Client: The target is a bacterial DUF86 domain-containing protein: MPELDVKRLKRYCLTIQENIEDICYLLSEYSDQELLGKRYLLKSLKYSLVEVAEAMANTLQHMLAKLKGEAAESYLEVAEKARRAELMDVELLGRLLFFFKFRNLLIHRYWEIDDKRLLKETRKGYRDFQVFVNKINELLEKR

The starting antibody Fv, with heavy chain (HC) and light chain (LC) each numbered sequentially, is: VH: EVQLVESGGGLVQPGGSLRLSCAASEFKFEHSSMSWVRQAPGKGLEWVSVIGVLGGTYYADSVKGRFTISRDSSKNTLYLQMNSLRAEDTAVYYCARRILSRPSFYWGQGTLVTVSS VL: DIQMTQPPSPLFASVGDRVTITCRASQSTFFYLAWYQQKPGKAPKLLIYKASFLASGVPSRFSGSGSETEFTLTISSLQPDDFATYYCQQYGLNEYTFGQGTKVEIK

Structure prediction before any mutation:
């Protein structure tokens, strides 16, 4: 069996899960108008999305290194290599590639993202964060 | 102020079924992980089941296959369907709100289930 | 399942004592460990979450420490209201296992 660091992967999953709870709270307790009108709420949402992206990337990088002997130099590369290596469901990994591109826009927020698009894309895609956690947990329970 | 109110307990024969309800005020269940925890008379706390914010369900081994946790977002109510009840299921059943940063911050008052001939 | 082990009941103490209750997990829980207080006929009350954070409204004489597999609840100066049963709970992914409880009784 490949030597995955179970404790590390559990830590990443817990980080993702905490941020899923925060995202769910923000999206459910506030309308889009309220979120767009309160800068600190949007910053909280953006921070949670960045944390999820980082934990997912770290998870995939670890899996690539341990299961395939590969390295990646960027978020986009890690998602692309994970998809080619079929580390998990290919359609999920394809949507995560899109999410990693979106995360890059959040980091460079001066030019490329508006907050309405932020909310639209988050509402469409945040359930995939739970699917990702579930897949990793399934892998960890087989060990 | 958040309030959780359990109901649906009572006396039931072994092999019987019962459905517990937990109604919430001041928050929506679809934004929270919710759980059932039980306490047999004179005994400690035992977790029973949890439903995650996005609907994943998990069960203790002692109830797996017999109990089903669910929620109805339109009624803001958590359920525990208990089938094939046994004497060892006799307990006060609590519902609790679970948040990873503040687990089970809110507890209900409990509802008693007695499984006896 | 992760097993959570506490000292056997009862733990005898006097008002003013420093009381410590340990909790050991069979596997790492990182910091996802809570402490509860329960009095007869009442629902449990959260004292500590994430191993060391004090819940709202809980007196500062309560504190928690530890990580991974070893955790401690401390009552710095026991008050009459503190005679109760204390439970630890791990609450990581998927399972929320409790310790068996430790009852603090008057010496």
């Amino acid at each position: 069996m490949p030597e995955l660091d179970v404790k590390r992967l559990k830590r990443y999953c817990l980080t993702i899960q905490e941020n899923i709870e925060d995202i769910c709270y923000l999206l459910s307790e506030y309308s889009d108008q309220e979120l767009l009108g309160k800068r600190y709420l949007l910053k909280s949402l953006k921070y949670s999305l960045v944390e999820v992206a980082e934990a997912m990337a770290n998870t995939l990088q670890h899996m690539l290194a341990k299961l395939k002997g590969e390295a990646a130099e960027s978020y986009l590369e890690v998602a692309e290599k994970a998809r080619r290596a079929e580390l998990m469901d290919v359609e999920l990994l394809g949507r995560l590639l899109f999410f990693f591109k979106f995360r890059n826009l959040l980091i460079h927020r001066y030019w490329e993202i508006d907050d309405k698009r932020l909310l639209k894309e988050t509402r469409k895609g945040y359930r995939d964060f739970q699917v990702f956690v579930n897949k990793i947990n399934e892998l960890l329970e087989k060990r | 102020e958040v309030q959780l109110v359990e109901s649906g307990g009572g006396l039931v024969q072994p092999g019987g079924s019962l459905r517990l309800s937990c109604a919430a005020s001041e928050f929506k269940f679809e934004h929270s992980s919710m759980s059932w925890v039980r306490q047999a008379p004179g005994k400690g706390l035992e977790w029973v089941s949890v439903i995650g914010v996005l609907g994943g369900t998990y069960y203790a081994d002692s109830v797996k296959g017999r109990f089903t946790i669910s929620r109805d977002s339109s009624k803001n109510t958590l359920y525990l369907q208990m089938n094939s009840l046994r004497a060892e299921d006799t307990a006060v059943y609590y519902c609790a709100r679970r948040i990873l940063s503040r687990p089970s911050f809110y507890w209900g008052q409990g509802t008693l289930v007695t499984v006896s001939s | 399942d992760i097993q959570m082990t506490q000292p056997p009941s009862p733990l005898f103490a006097s008002v003013g004592d420093r009381v410590t209750i340990t909790c050991r997990a069979s596997q790492s829980t990182f910091f996802y460990l809570a402490w509860y207080q329960q009095k007869p006929g009442k629902a449990p009350k959260l004292l500590i979450y994430k191993a060391s954070f004090l819940a709202s409204g809980v007196p500062s004489r309560f504190s928690g420490s530890g990580s991974e597999t070893e955790f401690t609840l401390t009552i710095s100066s026991l008050q009459p209201d503190d005679f109760a049963t204390y439970y630890c709970q791990q609450y990581g992914l998927n399972e929320y296992t409790f310790g068996q409880g430790t009852k603090v009784e008057i010496k």

Where does it sit?

Consultant: On a helical surface running from target K7 to S28, with R127 and Q130 alongside. Every structure and outcome here is a model's prediction, plausible but unmeasured.

Client: Is HC L54W an upgrade over the starting design?

Consultant: No, it's a large predicted downgrade. This CDR-H2 leucine rests against target C24, R127 and Q130. With tryptophan there is no reliable pose, perhaps because the double ring is too bulky.

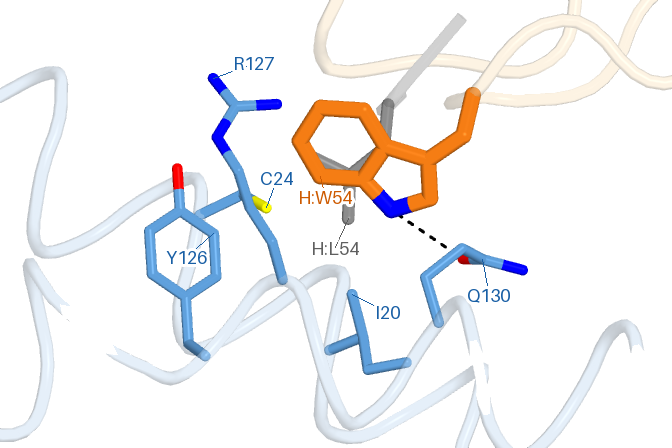
HC L54W near target I20, C24, Y126, R127 and Q130, with the old side chain gray, the new orange and target residues blue. Throughout, dashed lines are the polar contacts of just the one model drawn; the text counts only contacts that most of the models share.

Client: Does LC K50N weaken binding?

Consultant: Yes, sharply, in the model. The CDR-L2 lysine forms a salt bridge with target E18. Asparagine is shorter and neutral, so losing that pairing may be why the mutant finds no convincing placement.

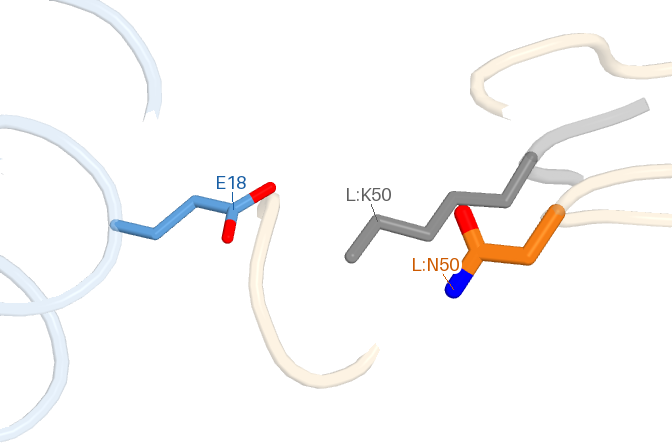
LC K50N beside target E18.

Client: What verdict would you give HC L54F?

Consultant: Neutral; predicted binding is about flat. Phenylalanine keeps leucine's contacts and also reaches target I20 and Y126. The ring seems to fit without adding any benefit, so the start remains the incumbent.

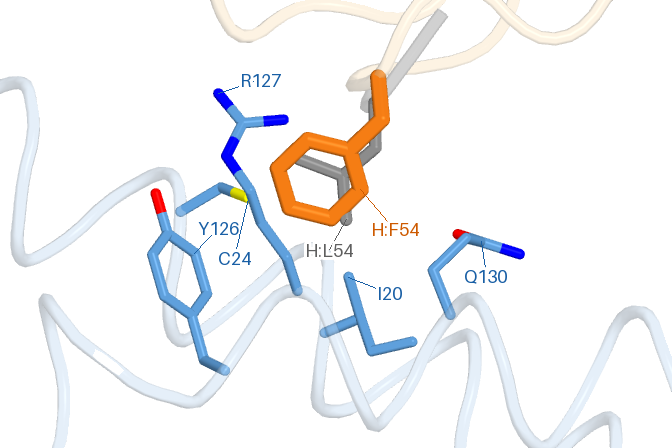
HC L54F among target I20, C24, Y126, R127 and Q130.

Client: What does HC L54Y do to binding?

Consultant: It greatly weakens predicted binding. Leucine's packing around target C24 gives way to an uncertain pose. Since phenylalanine is tolerated, the extra hydroxyl probably lacks room or a hydrogen-bond partner.

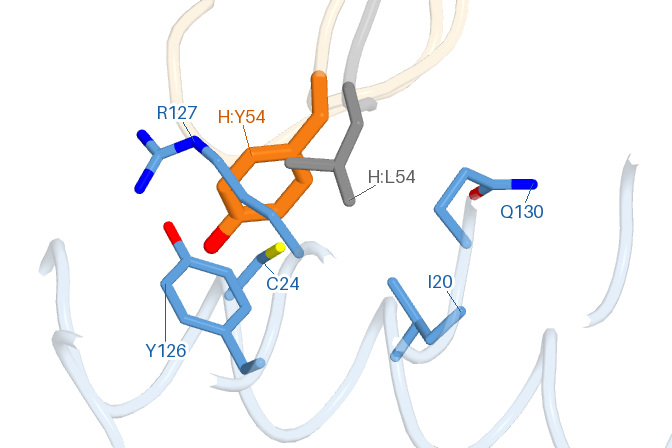
HC L54Y laid onto the earlier design's pose, with target I20, C24, Y126, R127 and Q130.

Client: Is HC R98E an upgrade over the incumbent?

Consultant: No, the model makes it a steep downgrade. This CDR-H3 arginine only grazes target E21, yet the mutant has no dependable pose. So faint a contact explains little, though glutamate might repel E21 or disturb the loop.

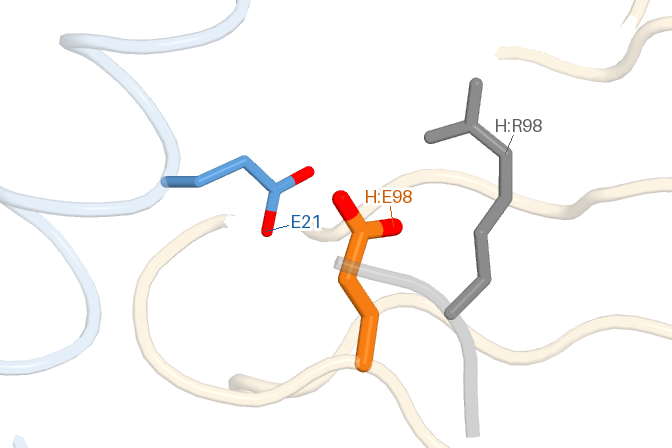
HC R98E near target E21.

Client: Does HC H31Y weaken binding?

Consultant: No, it's predicted to strengthen it. In CDR-H1, histidine lies against target S28, while tyrosine spreads across C24, Y25, S28 and E29. The larger ring plausibly covers more of the helix. This mutant becomes the incumbent.

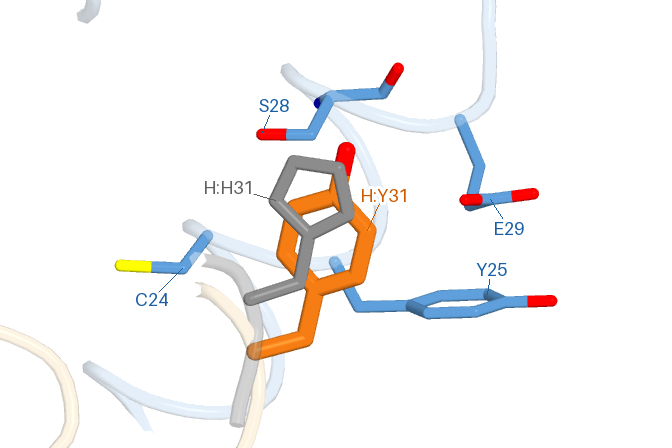
HC H31Y with target C24, Y25, S28 and E29.

Client: What's your verdict on LC F30G?

Consultant: Unfavourable; computed binding goes far down. The CDR-L1 phenylalanine lies against target L14 and the long side chains of K7, K10 and R11. Glycine removes that nonpolar surface and may loosen the loop, and no trustworthy pose emerges.

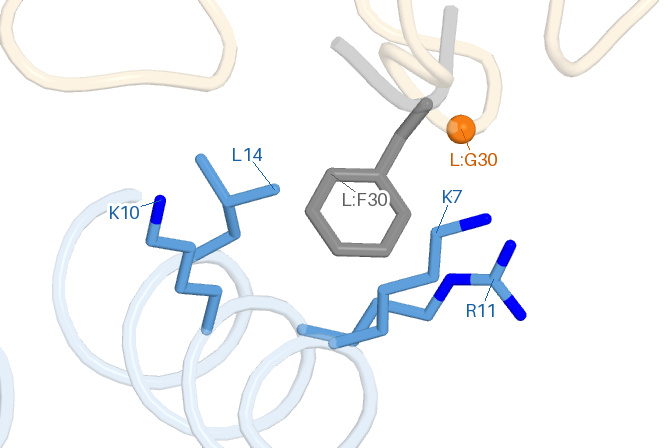
LC F30G with target K7, K10, R11 and L14.

Client: What does LC L93F do to binding?

Consultant: It weakens it substantially in this prediction. The CDR-L3 leucine nestles against target C13, L14 and Q17, whereas phenylalanine meets only K10. HC Y31 also loses target Y25 and E29, suggesting that the ring fails to settle and shifts the antibody.

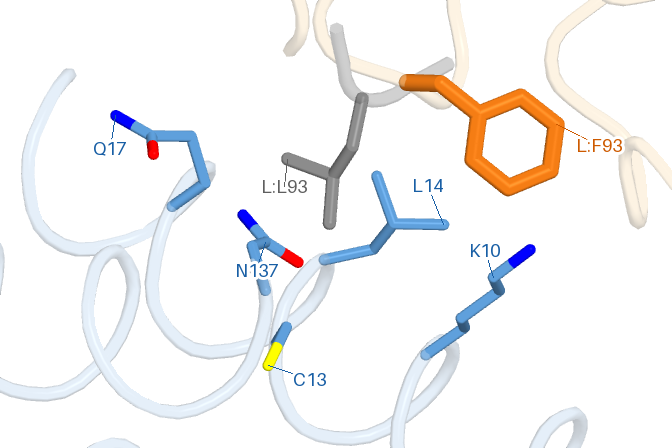
LC L93F with target K10, C13, L14, Q17 and N137.

Client: Is LC S28W an upgrade?

Consultant: No, it's a predicted downgrade. The CDR-L1 serine just brushes target K7; tryptophan leans on it and makes a backbone hydrogen bond to K10. However, HC Y31 loses target Y25 and E29, and HC L100 loses target L14. Those losses may outweigh the local gain.

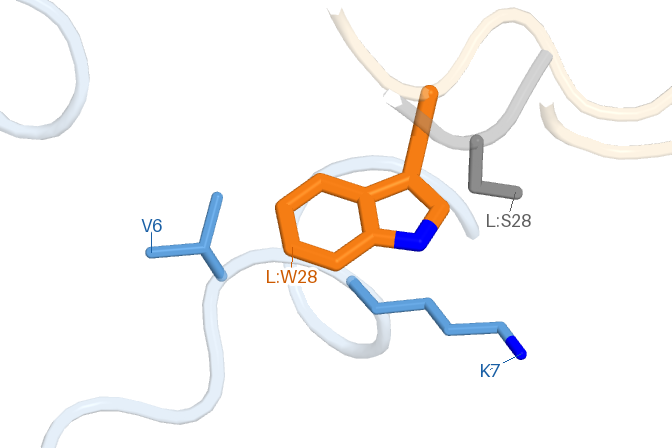
LC S28W near target V6 and K7.

Client: Does LC T29D weaken binding?

Consultant: No, modelled binding strengthens. This CDR-L1 threonine has no lasting target contact, but aspartate sits against target K10 and forms a salt bridge, the likely source of the gain. HC L100 adds packing against target E21, although HC Y31 gives up Y25 and E29. The change joins HC H31Y in the incumbent.

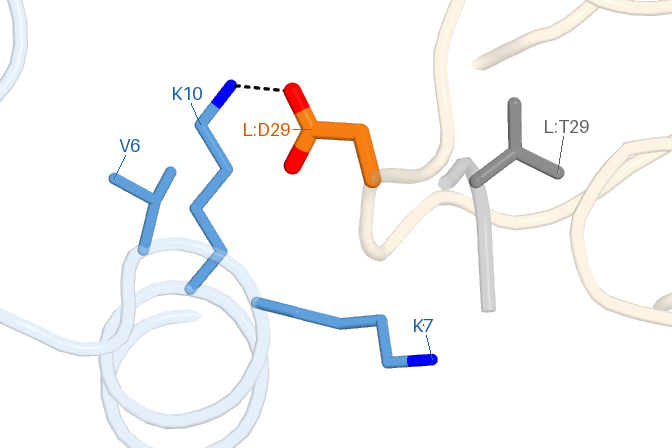
LC T29D with target V6, K7 and K10, the old binder laid onto the new pose.

Client: How would you judge LC Y32Q?

Consultant: Unfavourable; expected binding drops heavily. This CDR-L1 tyrosine covers target L14 and hydrogen-bonds to E18. Glutamine can hydrogen-bond but offers no flat ring, which may be why the pose becomes unreliable.

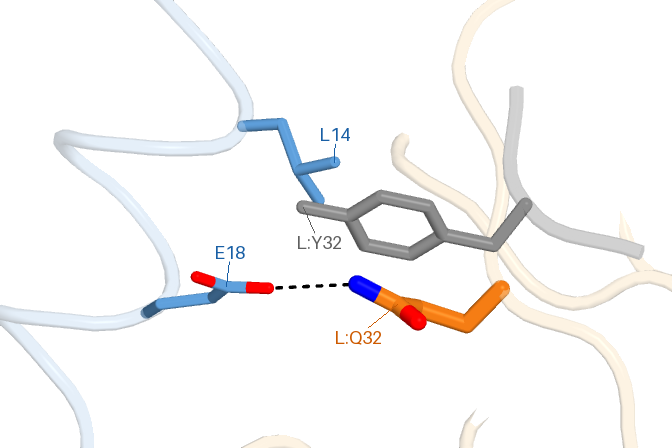
LC Y32Q with target L14 and E18.

Client: What does LC D29Q do to binding?

Consultant: It weakens predicted binding. Aspartate's salt bridge with target K10 dwindles to a glancing touch, and HC L100 loses its packing against target E21. With neutral threonine and glutamine both trailing aspartate, charge seems to be what matters.

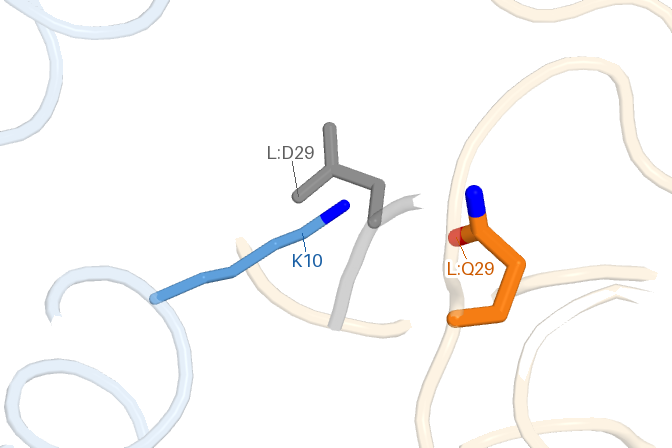
LC D29Q beside target K10, the old binder laid onto the new pose.

Client: Is LC L93F an upgrade over the incumbent that now carries LC D29?

Consultant: Yes, here it's a predicted upgrade, and it's kept. Phenylalanine retains leucine's contacts with target C13, L14 and Q17 and adds K10, V133, N137 and L140. HC V53 gains target I20, and HC Y58 hydrogen-bonds to target Q17. Meanwhile LC F30 loses target K10, and LC N94 its hydrogen bond to target E141. Only LC T29D separates this from the earlier L93F mutant, so its salt bridge may hold a pose in which the ring fits.

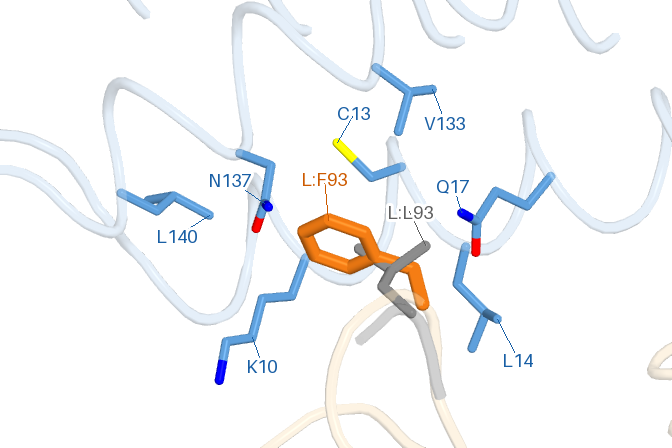
LC L93F with target K10, C13, L14, Q17, V133, N137 and L140.

Client: Does HC G52D weaken binding?

Consultant: Yes, severely, according to the model. The CDR-H2 glycine makes no consistent contact, and aspartate only skims target Q130 and N134. LC F30 gains target K7 and K10, but HC V53 loses target I20 and E21, and HC L54 loses target C24. The added side chain probably displaces its loop.

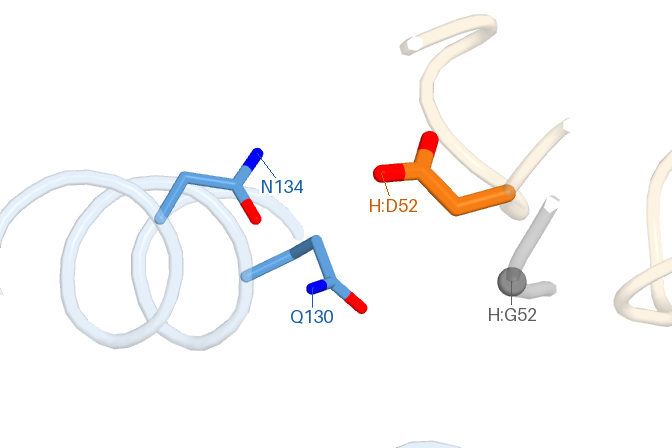
HC G52D near target Q130 and N134.

Client: Which design comes out best overall?

Consultant: The one combining HC H31Y, LC T29D and LC L93F, with a confidently modelled interface and far better predicted binding than the start: VH: EVQLVESGGGLVQPGGSLRLSCAASEFKFEYSSMSWVRQAPGKGLEWVSVIGVLGGTYYADSVKGRFTISRDSSKNTLYLQMNSLRAEDTAVYYCARRILSRPSFYWGQGTLVTVSS VL: DIQMTQPPSPLFASVGDRVTITCRASQSDFFYLAWYQQKPGKAPKLLIYKASFLASGVPSRFSGSGSETEFTLTISSLQPDDFATYYCQQYGFNEYTFGQGTKVEIK

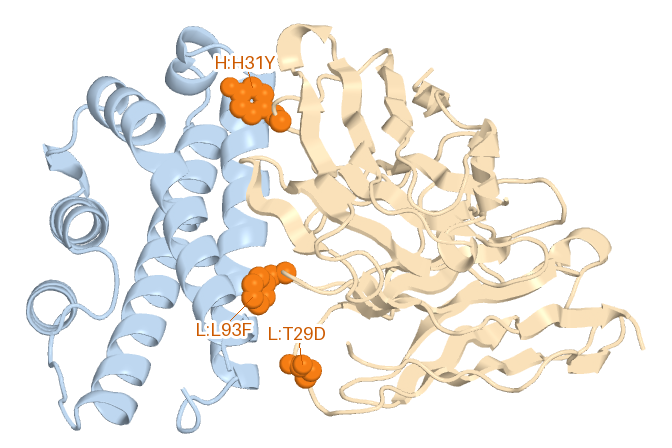
The whole final complex, target pale blue and binder pale orange, with side chains that differ from the start as orange spheres.

Client: So what does this target want from a binder?

Consultant: The predictions favour complementary charges: LC D29 facing target K10, and LC K50 facing target E18. They favour aromatic rings at LC F30 and Y32 around target L14, at HC Y31 over target C24 and S28, and, with LC D29 present, at LC F93 between target C13 and L140. HC position 54 suits leucine or phenylalanine, beside HC V53 and L100 along the target's I20–E21 stretch.

They disfavour tryptophan or tyrosine at HC 54, tryptophan at LC 28, acids replacing HC G52 or R98, and giving up the CDR-L1 rings or the salt bridges to target K10 and E18. Extra contacts alone don't ensure better predicted binding, and a change that fares badly in one background can help in another.